Designing a minibinder against a Clostridium phosphatidylinositol kinase

How can a small protein grip a surface of β-strands where nonpolar side chains lie among glycines and charged groups? It has to shield the greasy parts from water without burying polar atoms that find no partner. That is the problem posed by this site on a Clostridium phosphatidylinositol kinase.

The target sequence, possibly a single domain: MTNNHIEDKEHTHKNEPHIHGGKYIGEKKDGKAHGEGTYLYKDGSKYVGQWKDDKMHGQGVHTWACGEKYIGQWENDDKHGYGIYTWPDGESYVGQWKNGIKYGDGIYTFSNGEKYIGEWKDDKIHGEGIYICEDGEKYIGTWEDDEAVSYKKI

The starting binder, 91 residues long: MRRKFSAGYSVPRRVPLILIEAIENITGVTVTIESTDDEDILVELLKKINDLIKEFEGNPHIKEFLEAVKETALRFLNEDMRKKLEELLKQ

This is the structural model for those sequences.
Amino acid sequence: MTNNHIEDKEHTHKNEPHIHGGKYIGEKKDGKAHGEGTYLYKDGSKYVGQWKDDKMHGQGVHTWACGEKYIGQWENDDKHGYGIYTWPDGESYVGQWKNGIKYGDGIYTFSNGEKYIGEWKDDKIHGEGIYICEDGEKYIGTWEDDEAVSYKKI
Amino acid sequence: MRRKFSAGYSVPRRVPLILIEAIENITGVTVTIESTDDEDILVELLKKINDLIKEFEGNPHIKEFLEAVKETALRFLNEDMRKKLEELLKQ
Repeated sequence: MTNNHIEDKEHTHKNEPHIHGGKYIGEKKDGKAHGEGTYLYKDGSKYVGQWKDDKMHGQGVHTWACGEKYIGQWENDDKHGYGIYTWPDGESYVGQWKNGIKYGDGIYTFSNGEKYIGEWKDDKIHGEGIYICEDGEKYIGTWEDDEAVSYKKI
Repeated sequence: MRRKFSAGYSVPRRVPLILIEAIENITGVTVTIESTDDEDILVELLKKINDLIKEFEGNPHIKEFLEAVKETALRFLNEDMRKKLEELLKQ
């Protein structure tokens, strides 16, 4: 590790399924999306999964037109609980989500094959973790806001 | 399963720990690993993920999640672990 700053992707797409003229196909309750359903966005994005009162909820898969994808749990239109987010360039995050934000424990794989296994806060690497460099060298340490604070080679 | 990432776990155990937590929360199925060798733990987990993918064939959302977890886990295999996995899948 030659640089103490990690350049993970800072934010993911927000999802607003009831806005701007998309199409819902699925189960309804009291005129609202509820149960299993698919929402087709005008831009080619799509959500397939569970709904509660017009909000994505439970288990679902969202695919954005740009090629980004989320597979996992949802609550109130936000990524929540456990889920996997993938980017078209091969980056990925597997871990915990709260209010659409990466938090808790997660595994991040960079497009160059480097990896971070550890804690997250506010969409940033924060807490204890392990960084695996492109050449396979591994560092265990403490991170704050994507910056290594202390670490040692292992 | 506990979520204490920093609670004295070795480097090779953190990946299976995180993946098992994700699997159990998504599927509701308890994942028990009997292996104690660090390399064997991830190999055994991958075999169990393959079994779960078959079990959830009728649930596309969960199946797709499990396949993506499998892809993540495969990125941590070395050649010896790949050979061990191949032997297990033949059984």

All structures and shifts in binding described here come from computation, and none has been checked by experiment. Each design is made from the current lead, the best so far, and compared with it. Swaps are always in the binder.

1. What happens when R14→P, F65→M, A68→I and F76→M are made together? Result: Predicted affinity is far lower, so the starting binder remains the current lead. Originally, R14 touches target I130, F65 and A68 share target I84, and F76 rests among target I107, K115, I117 and I132. The new design cannot be placed reliably, so its contacts offer no explanation. Proline may disturb helix 1, and losing both aromatic rings may weaken the packing.

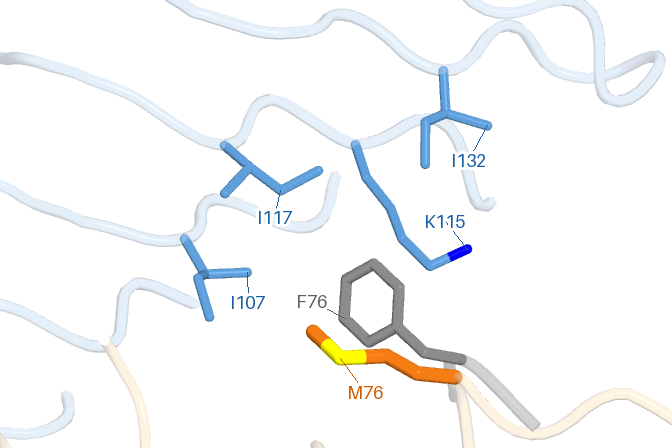
F76→M, laid onto the earlier pose, with the old side chain gray, the new one orange and target I107, K115, I117 and I132 blue. Only one of the repeated predictions is pictured each time, with dashes for its possible hydrogen bonds; some don't hold up in repeat predictions, and the text doesn't count them.

2. What does E64→Y do in helix 3? Result: It is predicted to impair binding and is dropped. Glutamate lies against target V61 and I71 and forms a salt bridge with target K69. Tyrosine keeps these neighbors but offers the lysine a hydrogen bond instead, probably a poor substitute for an opposite charge.

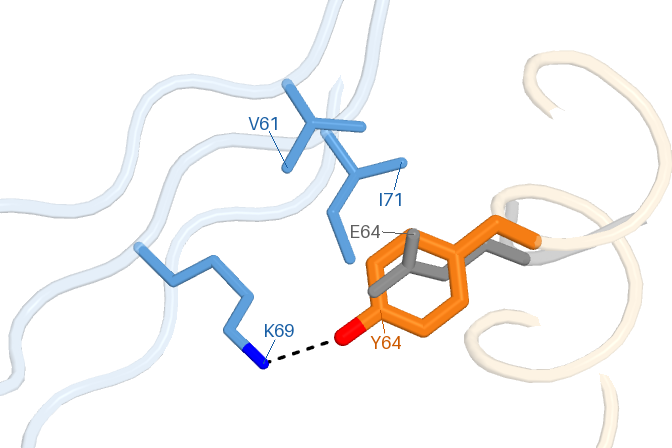
E64→Y beside target V61, K69 and I71.

3. How does T72→V, further along helix 3, fare? Result: The swap is predicted to be beneficial, and this design becomes the current lead. Both side chains touch target V94, but valine has a methyl in place of the hydroxyl, which likely suits that nonpolar neighbor. Binder L19 also gains contact with target V94, and binder F65 with target G83.

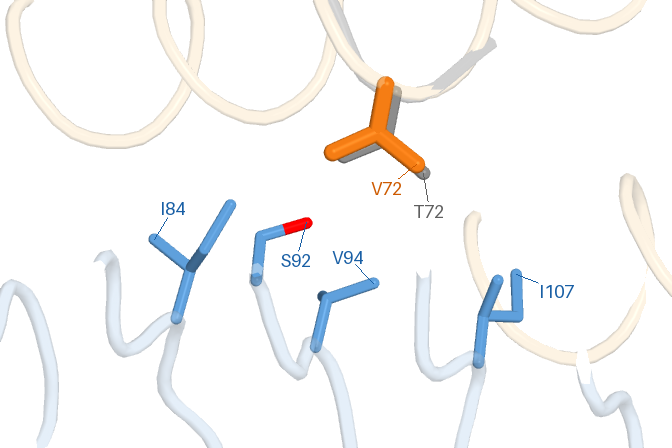
T72→V with target I84, S92, V94 and I107.

4. What follows from H61→M in the same helix? Result: Predicted affinity is higher, and M61 joins V72 in the current lead. Histidine hydrogen-bonds to target E36 and touches target V48 and G49, whereas methionine lies along target Q59, G60, V61 and I71. A flexible nonpolar chain seems to fit this stretch well enough to outweigh the lost bond. Nearby, binder I26 gains a backbone hydrogen bond to target Q59 but gives up some packing.

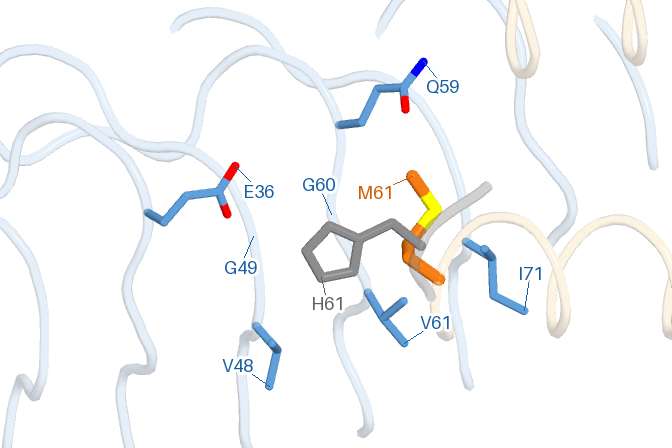
H61→M among target E36, V48, Q59, G60, V61 and I71.

5. What is the effect of R3→P, I62→K, F65→Y and V72→D? Result: The set is predicted to be severely damaging and is discarded. Positions 3 and 62 hardly reach the target before or after. Y65 retains target I71 and I84 but loses G83. D72 hydrogen-bonds to target S92 and T109, yet puts a charge against target V94, where valine sat. Burying that charge is a plausible cost, though it is not tested alone.

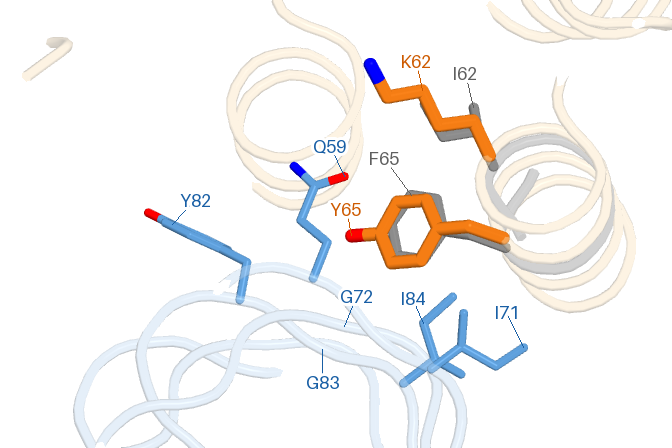
F65→Y and I62→K with target Q59, I71, G83 and I84.

6. How does the binder respond to G8→N, Y9→G, A68→L and R75→S? Result: Together they are predicted to be advantageous, and all four enter the current lead. In helix 3, leucine keeps alanine's contact with target I84 and extends to target T86. S75 trades arginine's contacts with target G90 and T109 for a backbone hydrogen bond to target K115. Loop positions 8 and 9 make little or no contact, but binder S10 gains a backbone hydrogen bond to target K138, and binder P12 settles against target I130 and I132. Fuller packing and a reseated loop may both contribute; no single swap can take the credit.

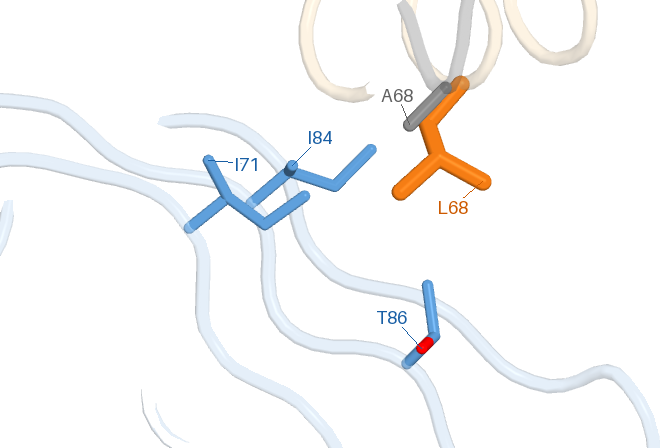
A68→L near target I71, I84 and T86.

7. What comes of N8→Q, V15→Y, V72→F and F76→L? Result: Predicted affinity falls sharply, and the current lead stands. Q8 has no lasting contact, and Y15 keeps target I117 but loses target I107. F72 spreads beyond target V94 to S92, Y93 and I107, while L76 retains only target K115. The binder shifts, and its loop lets go of target K138. The larger residues at 15 and 72 may crowd the interface while the smaller one at 76 leaves a gap.

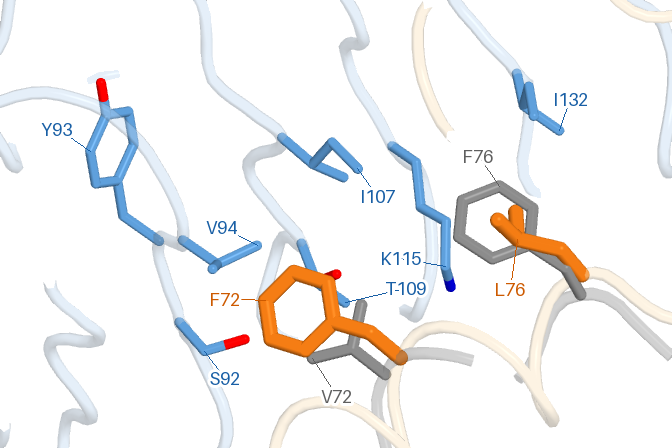
V72→F and F76→L with target S92, V94, I107, K115 and I132.

8. What does E64→N do? Result: It is predicted to be strongly deleterious and is not kept. The shorter, neutral asparagine still touches target I71 but loses both the salt bridge and the packing with target K69. Tyrosine, which still reaches that lysine, is less costly in design 2, suggesting that charge and reach both matter.

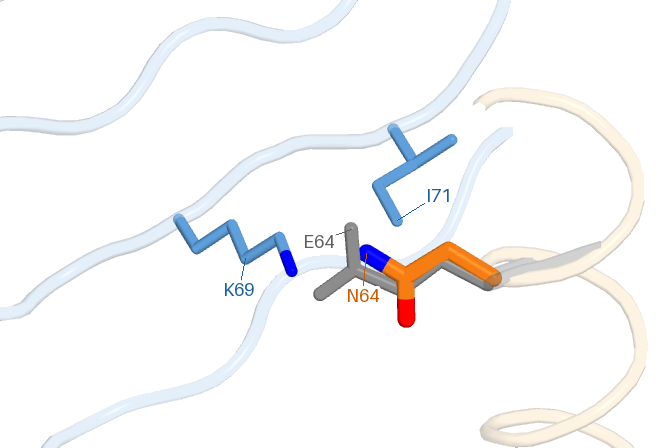
E64→N beside target K69 and I71.

9. Does I26→V in helix 1 change anything? Result: The swap is predicted to be neutral, and the current lead keeps isoleucine. The backbone hydrogen bond to target Q59 persists, while side-chain contact moves from target G72 and Q73 to Y82, apparently an even trade.

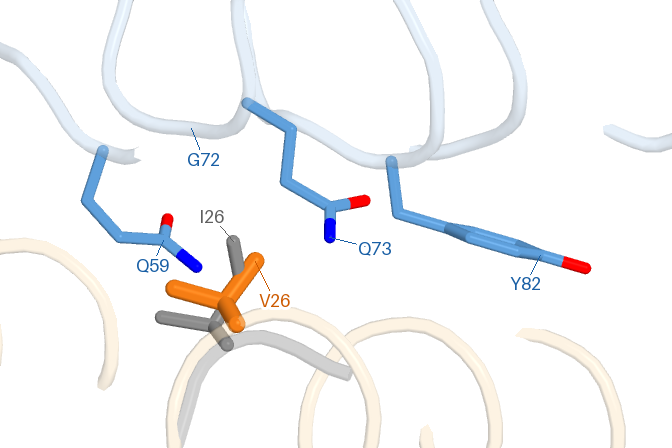
I26→V with target Q59, G72, Q73 and Y82.

10. And what of I26→M? Result: Predicted affinity is about the same, so isoleucine stays. Methionine touches target Q59 and G72 instead of G72 and Q73, and preserves the same backbone bond. That bond needs no particular side chain, which may explain why these nonpolar residues perform alike.

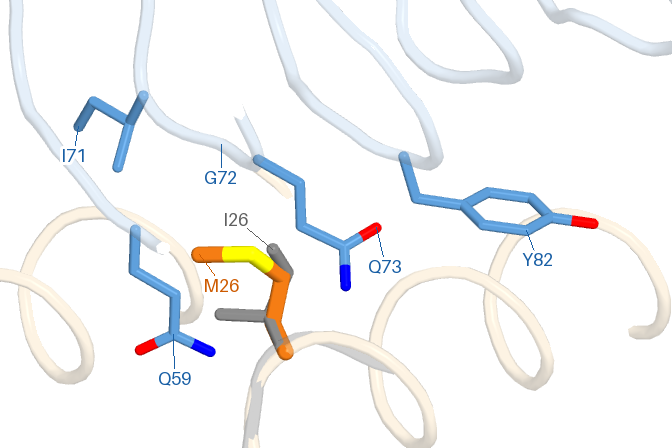
I26→M with target Q59, G72 and Q73.

11. What happens when R3→E reverses a charge in the opening loop? Result: It is predicted to be tolerated, with no clear gain, and is not adopted. Neither side chain makes lasting contact with the target, so the charge probably has little to act on.

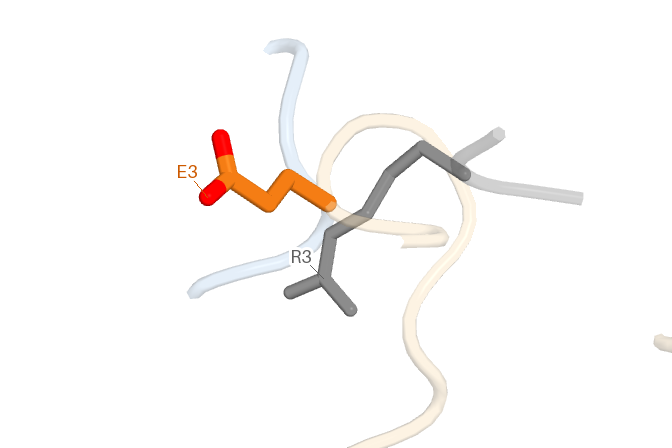
R3→E, with the old binder laid onto the new pose and no target residue close enough to draw.

12. How do R14→K, N25→S, I26→T and L68→K fare together? Result: They are predicted to impair binding and are set aside. K14 keeps the salt bridge to target D105 but lacks arginine's contacts with target I117 and G118 and its hydrogen bond to the target E128 backbone. S25 preserves asparagine's contacts, whereas T26 only grazes target Q59 and Q73. K68 loses target T86 and brings a charge near target I84. Any of these losses could contribute.

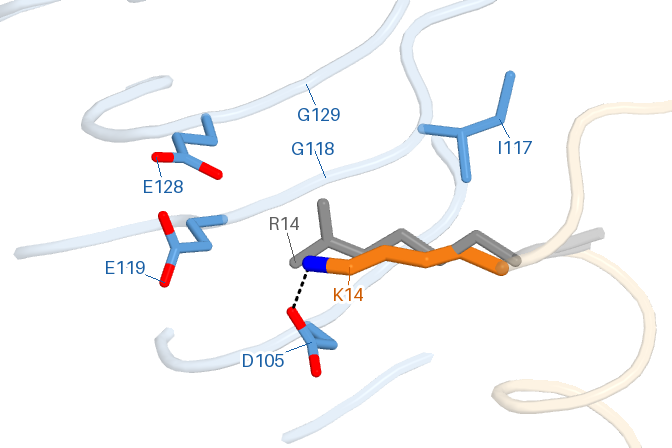
R14→K among target D105, I117, G118 and E128.

13. What about N8→G, L19→I, L74→I and R82→K? Result: This combination is predicted to be neutral, leaving the current lead unchanged. Binder positions 74 and 82 have no stable contact either way, and position 8 loses only a glancing touch on target G136. In helix 1, I19 keeps target I107 and gives up target V94, apparently at little cost.

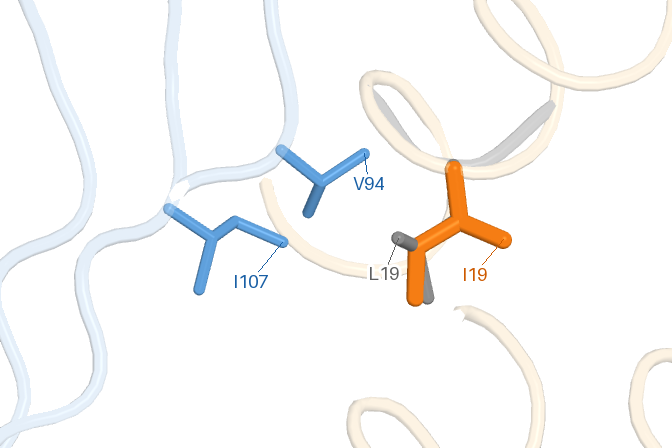
L19→I beside target V94 and I107.

14. What is the effect of F76→D in helix 3? Result: Predicted affinity is lower, so phenylalanine stays. Aspartate forms a salt bridge with target K115 but abandons the ring's contacts with target I107, I117 and I132. Binder S10 and P12 also lose contacts. The new ion pair seemingly cannot repay the loss of cover over these isoleucines.

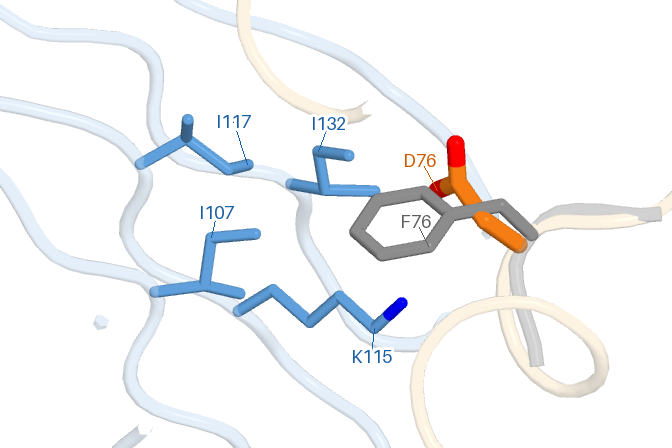
F76→D with target I107, K115, I117 and I132.

15. How does F65→L in the same helix fare? Result: It is predicted to be deleterious and is not carried forward. Leucine touches target I71 and I84 just as phenylalanine does, so the contacts alone do not explain the difference. The broader ring may simply fill the space better.

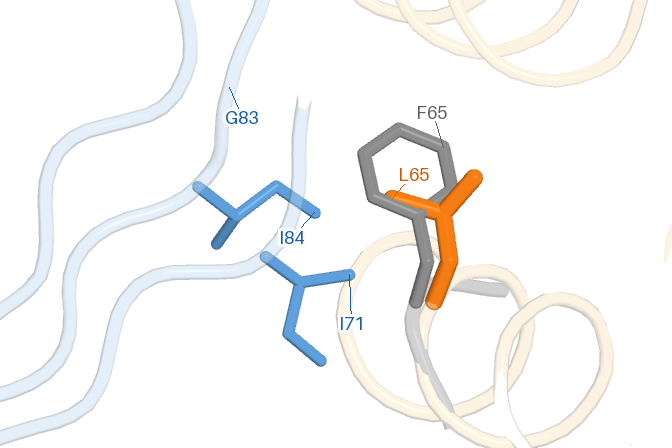
F65→L near target I71, G83 and I84.

The best overall is design 6, which carries G8→N, Y9→G, H61→M, A68→L, T72→V and R75→S and has far higher predicted affinity than the starting binder.

Its sequence: MRRKFSANGSVPRRVPLILIEAIENITGVTVTIESTDDEDILVELLKKINDLIKEFEGNPMIKEFLELVKEVALSFLNEDMRKKLEELLKQ

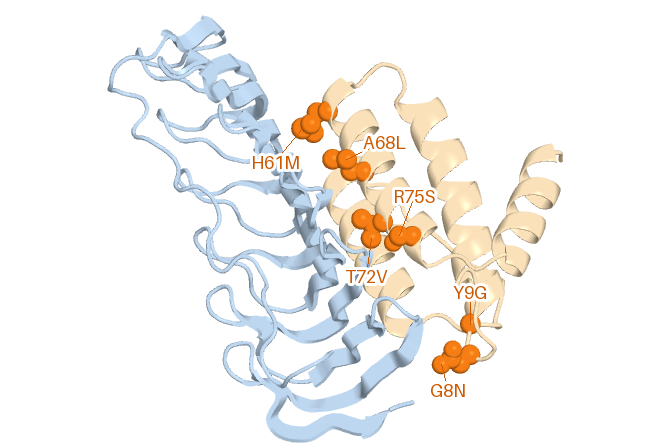
The whole final complex, with the target pale blue, the binder pale orange and side chains that differ from the start as orange spheres.

What, then, does this target want? The predictions favor a largely nonpolar face on helix 3: methionine at 61 along target Q59 to V61, phenylalanine at 65 over target I71 and I84, valine at 72 on target V94, and phenylalanine at 76 across target I107, I117 and I132. Beside that face, they favor glutamate at 64, paired with target K69. Leucine at 68 and arginine at 14, which pairs with target D105, also appear suitable, though that evidence comes from grouped swaps. Helix 1 adds nonpolar contact with target I107 through V15, I18 and L19, and accepts isoleucine, valine or methionine at 26.

The predictions argue against removing the charge at 64 or giving up the rings at 65 and 76. Less certainly, they also disfavor charge at 68 or 72, bulky aromatics at 15 or 72, and proline at 14.